# Nanobody recognition of a HARE-type helix-turn-helix domain

The target was an HTH HARE-type domain-containing protein from Mycoplasmatota, possibly represented here by a single domain. Its site was almost entirely helical, with nonpolar surfaces interspersed among charged side chains.

Target sequence: MKTMLDLAIEFLSENKDQDYEFDQIFNHVEENLKSSWEANFVSDRNNYEQVRTKKLGELYRLLTVDGSFIRTHEGLWQLNQQKFN

Starting nanobody: EVQLVESGGGLVQAGGSLRLSCAASGFTSDDKLFYWYRQAPGKEREWVAAILLDDYPIYADSVKGRFTISRDNSKNTVYLQMNSLKPEDTAVYYCNVLSWRSPFDYDDYWGQGTQVTVSS

Co-folded model of the target and the binder:
């Protein structure tokens, strides 16, 4: 099963010549993981909106702290080409 | 040792404003995400707003343009400025913090809540 990190790298790798809004990356991640999130995290105390919102924050943090990603001064995201082989 | 204390709730007429505070103490990491949730009687708890790393704010559609989340790091406090309040905003408002010790490990903390009541 692919992680959020795997999917973010995959999305940006397929489109290296472009920078993307965070929401575009998140939509790709969500599209691939929604069923897993519904199965594993949705409960009587946490509906899908709450789960999604936490996952959005987790992905944003991951892009911000992980060395594989660069945020441009325009607020868009790209891979750090110097960290990839 | 970790504490989250909400304050600033109260009774206000529709169209009015309130500012909620979430004072955080006892945290050992600066790697925190702050969320506001609310819960009205007989309804599910719903997300309202969050302030992410680099002070990046996000909002639920129902509050966009009316609520503003902000942070004062000198006071270790997060605020929710609520303007143009409506009776449907009536709820207990909760502060929630995700605090990371590593890229994949976090603890989830909740405050006790503060009541907001908006009269018509």

Residues are numbered sequentially along each chain, without an antibody numbering scheme. All structures and changes in binding were computed predictions, not measurements.

The nanobody lay along the target stretch from N47 to T64. Its CDR1 reached target T53, K54, G57 and R61, CDR2 covered target L56, Y60 and T64, and CDR3 met target K54, E58 and R61. Each mutant was made from the best design so far, called the working design, and compared with it. Mutated positions always belong to the binder.

## CDR3 and the target's K54 and Y60

With P to E at position 103 and Y to E at position 106, the interface was predicted to bind about as well as before. Binder P103 had made a backbone hydrogen bond to target R61, and binder Y106 had grazed target E58. Neither glutamate kept a steady contact, suggesting that the original contacts contributed little. The starting nanobody remained the working design.

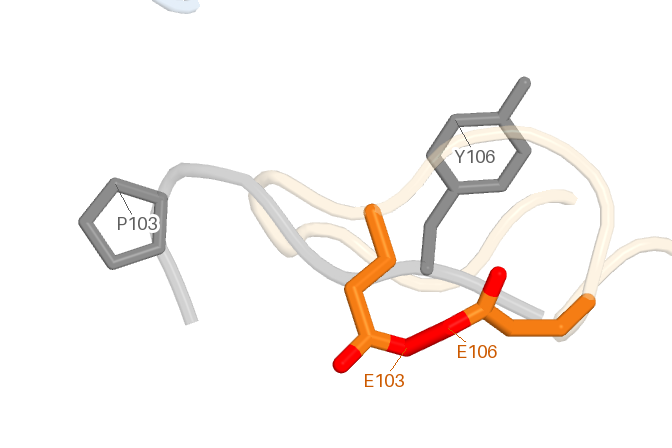
Y to E at 106 and P to E at 103, with the old binder laid onto the new pose, old side chains gray, new ones orange, and no target residue (blue in these close-ups) near enough to draw. In every panel, a dashed line is a polar contact in that particular model; only those that persist from model to model count as bonds in the text.

The takeaway for Y to F at position 56 with L to F at position 98 was that predicted binding deteriorated. Binder Y56 had rested on target Y60, and binder L98 on target K54. The mutant could not be placed reliably, so the lost hydroxyl at 56 and the added bulk at 98 were both possible causes.

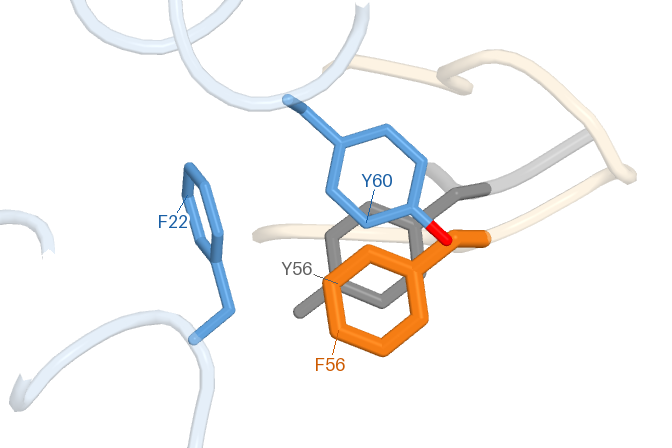
Y to F at 56, shown with target F22 and Y60.

Computed affinity following Y to R at position 35 and L to A at position 98 turned out essentially unchanged. Binder Y35 had lain against target T53 and K54. The arginine hydrogen-bonded to T53 and the backbone of target Q50, but brought its positive charge close to K54, which the small alanine now only brushed. The pose shifted, and gains and losses elsewhere may have cancelled. Neither mutation was kept.

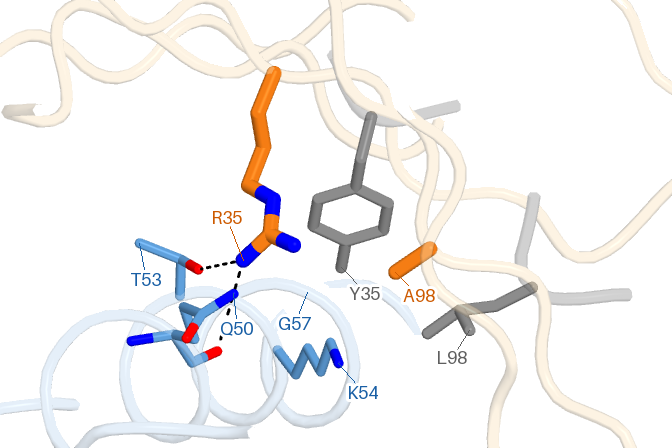
Y to R at 35 and L to A at 98, with target Q50, T53, K54 and G57.

## The surroundings of target R61

D to W at position 31 with N to Q at position 96 probably impaired binding, according to the prediction. Binder D31 had formed a salt bridge with target R61, whereas binder N96 had only skirted target K54. No dependable pose emerged. Tryptophan cannot preserve a salt bridge, which offered a plausible but unproven explanation.

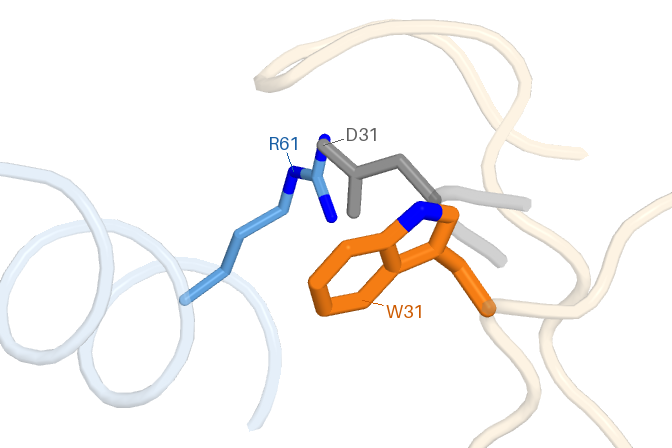
D to W at 31, beside target R61.

The mutant with L to K at position 33 and Y to W at position 106 was set against the working design, and its predicted binding was far inferior. Binder L33 had covered target G57, and binder Y106 had lightly touched target E58. The new arrangement was uncertain, but a lysine between target K54 and R61 might have been repelled.

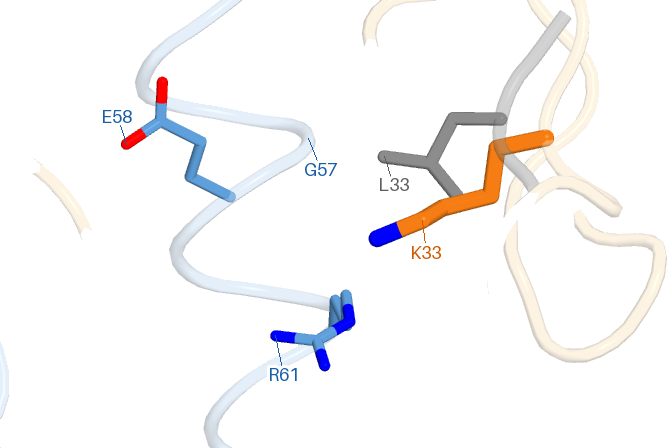
L to K at 33, laid onto the earlier pose, with target G57, E58 and R61.

With L to I at position 53 and S to G at position 102, the modelled interface bound much as before. The isoleucine retained the leucine's packing on target R61 and T64 and added target Y60, while glycine, like serine, scarcely reached R61. These conservative exchanges appeared to be tolerated, but the working design did not change.

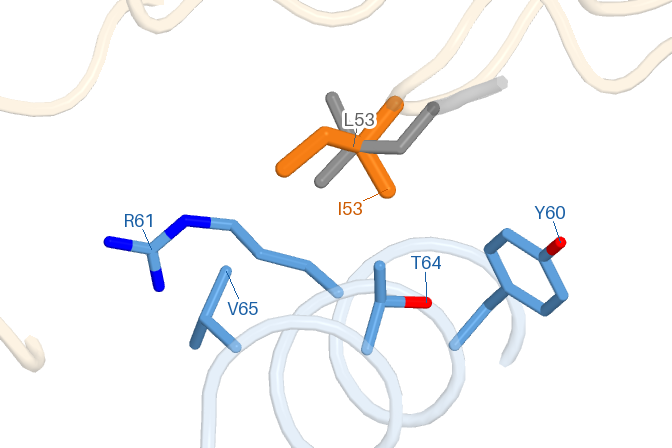
L to I at 53, among target Y60, R61, T64 and V65.

For Y to I at position 35, L to I at position 53 and I to M at position 58, the upshot was that predicted binding held steady. In a shifted pose, binder I35 kept target T53 but lost K54, binder I53 traded target R61 and T64 for Y60, and binder M58 still lay on target L56. New contacts with target D23 and L62 may have offset lost packing on target G57. None of the three was retained.

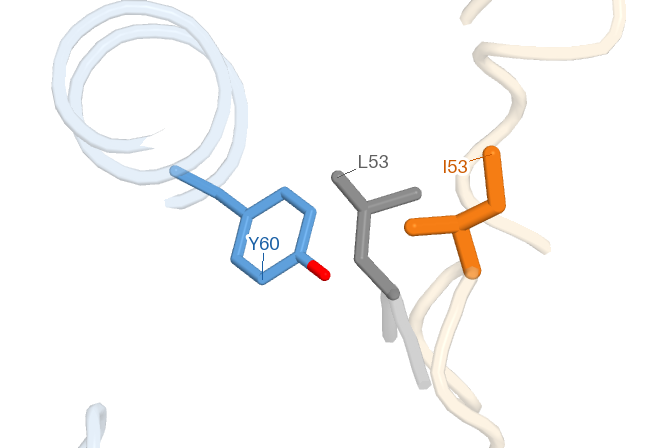
L to I at 53, near target Y60, with the old binder laid onto the new pose.

## The helical face from target T53 to T64

Predicted affinity after L to F at position 33, Y to R at position 35 and W to L at position 100 came out lower. The original residues had covered target G57, T53 and K54, and E58 and R61, respectively. The mutant had no trustworthy pose. Arginine at 35 had been tolerated alongside A98, so the loss might have arisen from the other mutations or from the combination.

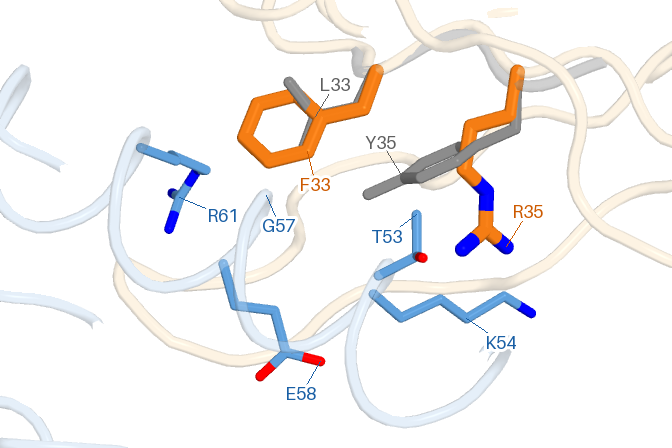
Y to R at 35 and L to F at 33, laid onto the earlier pose, with target T53, K54, G57, E58 and R61.

Y to Q at position 35, L to E at position 53 and P to Y at position 103 together probably weakened binding, as modelled. Binder Y35 had packed against target T53 and K54, binder L53 against target R61 and T64, and binder P103 had hydrogen-bonded to R61. The new contacts were unresolved, though placing polar groups at two packing positions may have been costly.

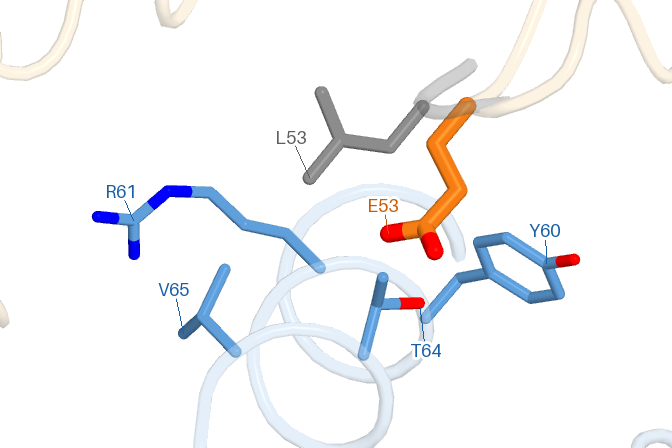
L to E at 53, laid onto the earlier pose, with target Y60, R61, T64 and V65.

When D to S at position 54 and Y to I at position 56 were compared with the working design, computed binding was far poorer. Binder D54 had only grazed target T64, whereas binder Y56 had leaned on target Y60. Losing that aromatic pairing seemed the likelier cause, although no reliable pose was available to support the inference.

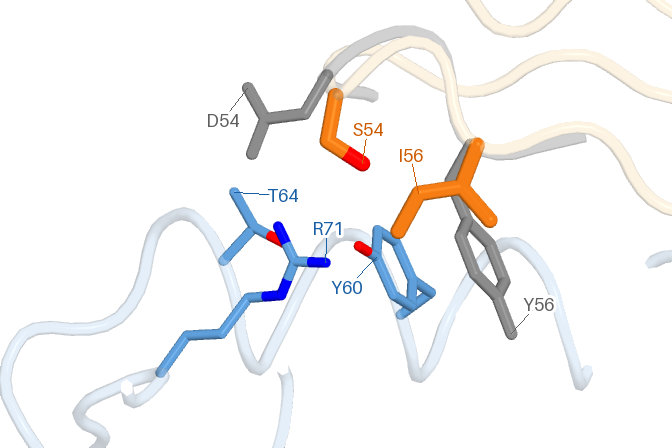
Y to I at 56 and D to S at 54, laid onto the earlier pose, with target Y60, T64 and R71.

With L to S at position 53 and D to Y at position 108, the interface was expected to bind worse. Serine offered little of the nonpolar surface that leucine had presented to target R61 and T64, and tyrosine could not reproduce the salt bridge from binder D108 to target K54. The placement was uncertain, and either loss could have mattered.

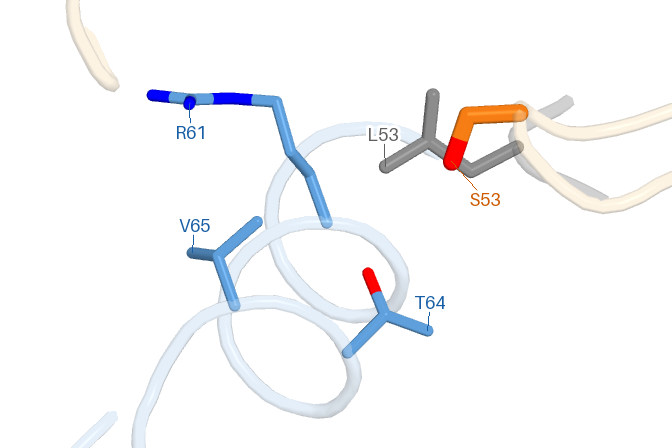
L to S at 53, with target R61, T64 and V65.

The result for Y to L at position 35 with Y to H at position 56 was a decline in predicted binding. The tyrosines had contacted target T53 and K54, and target Y60, respectively, and their replacements gave no convincing pose. Position 35 had accepted isoleucine in another mutant, which cast some suspicion on the smaller, more polar ring at 56.

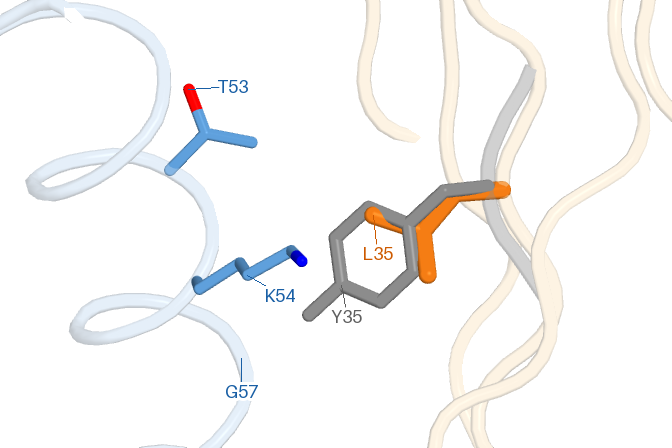
Y to L at 35, laid onto the earlier pose, with target T53, K54 and G57.

## Target R61 and the nonpolar surfaces on either side

Predicted affinity following L to E at position 33, I to M at position 58 and P to I at position 103 turned out much higher. Binder E33 gave up the leucine's contact with target G57 and formed a salt bridge with target R61, while binder D31 lost its own. Binder M58 reached target F22 as well as L56. Binder I103 kept the backbone hydrogen bond to R61 and added packing on target R61, L62 and V65. Charge pairing and broader nonpolar contact probably both helped, though their shares could not be separated. This mutant became the working design.

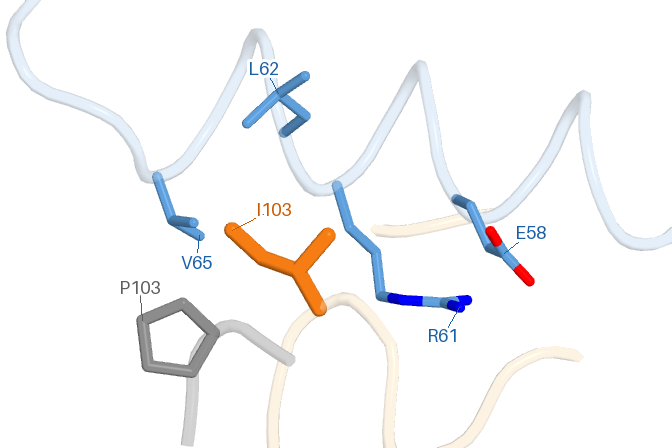
P to I at 103, with target E58, R61, L62 and V65.

Y to R at position 35, Y to A at position 56 and I to M at position 103 were predicted to impair binding severely. The outgoing residues had packed on target T53, on Y60, and on R61, L62 and V65, respectively. No credible pose was found. Alanine removed the ring that faced Y60, a plausible cause, but all three mutations were discarded together.

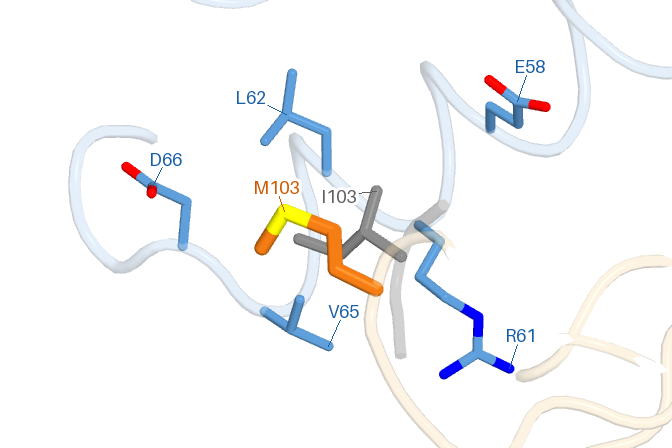
I to M at 103, with target E58, R61, L62, V65 and D66.

Set against the working design, the mutant with L to I at position 53 and W to L at position 100 showed superior predicted binding. Binder I53 added target R61 to the leucine's contacts with Y60 and T64, and binder L100 packed on R61 as tryptophan had. Binder F104 gained target L62, while binder Y106 lost target E58. Both mutations had appeared earlier in mutants that brought no gain, so their value probably depended on their neighbors. Both were carried forward.

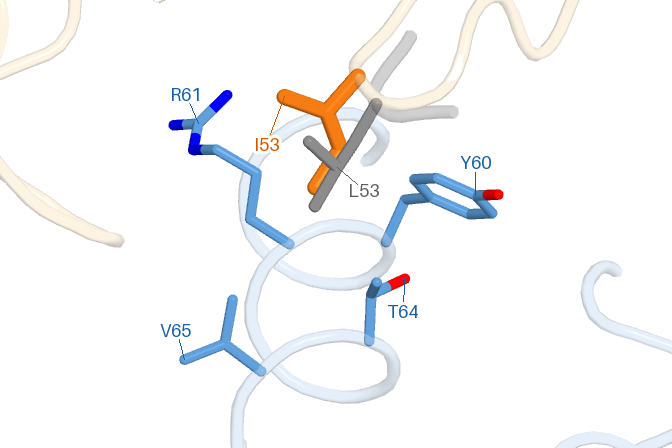
L to I at 53, with target Y60, R61, T64 and V65.

With Y to I at position 35 and L to F at position 52, the interface was predicted to bind better. Binder I35 kept target T53 and released K54. Binder F52 lay on target L56 and G57, where leucine had touched G57 and Y60. Glycine leaves a helix surface open, which may have suited the flat ring. Binder Y37, W47 and Y106 gained packing on target T53, L56 and K54, respectively, although binder E44 lost its hydrogen bond to target N47. Both mutations were retained.

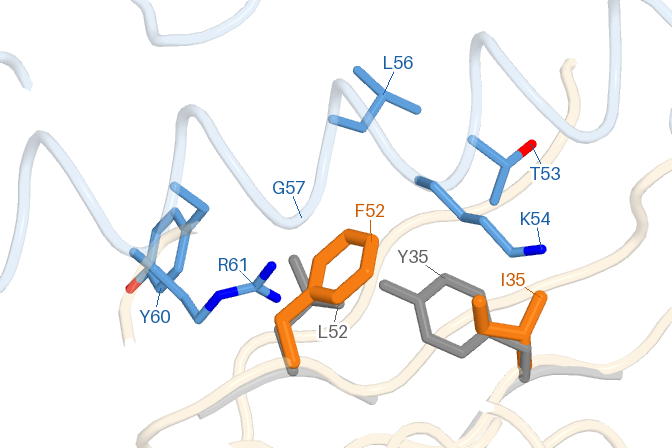
L to F at 52 and Y to I at 35, with target T53, K54, L56, G57, Y60 and R61.

## What the target asked of a binder

The best design carried E33, I35, F52, I53, M58, L100 and I103. Its interface was confidently modelled, and its predicted binding was far better than that of the starting nanobody.

Final nanobody: EVQLVESGGGLVQAGGSLRLSCAASGFTSDDKEFIWYRQAPGKEREWVAAIFIDDYPMYADSVKGRFTISRDNSKNTVYLQMNSLKPEDTAVYYCNVLSLRSIFDYDDYWGQGTQVTVSS

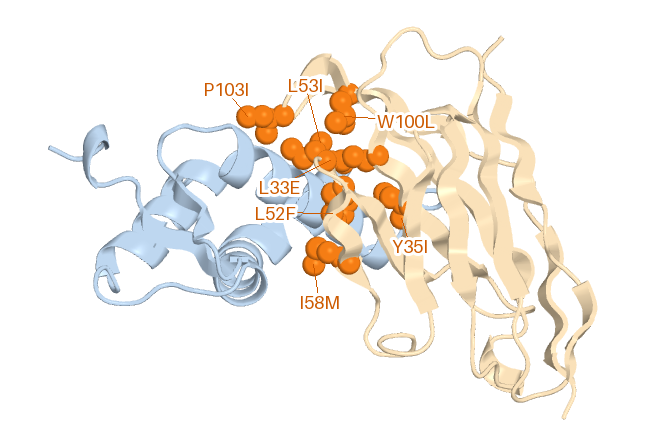
The whole final complex, with the target pale blue, the binder pale orange and the side chains that differ from the start as orange spheres.

The predictions favored acidic partners for the target's basic residues, with binder E33 facing R61 and binder D108 facing K54. They also favored aliphatic side chains around target R61, supplied by binder I53, L100 and I103, the last extending to target L62 and V65. Farther along the site, they favored binder F52 over target L56 and G57, binder M58 against target F22 and L56, and binder I35 with framework Y37 and W47 around target T53.

Every mutant that replaced binder Y56, the aromatic partner of target Y60, had poorer predicted binding. Because mutations were never tested singly, this and the other cautions remained inferences. The predictions favored keeping that tyrosine and avoiding lysine or phenylalanine at binder position 33, polar side chains at 53, and the loss of the acid at 108.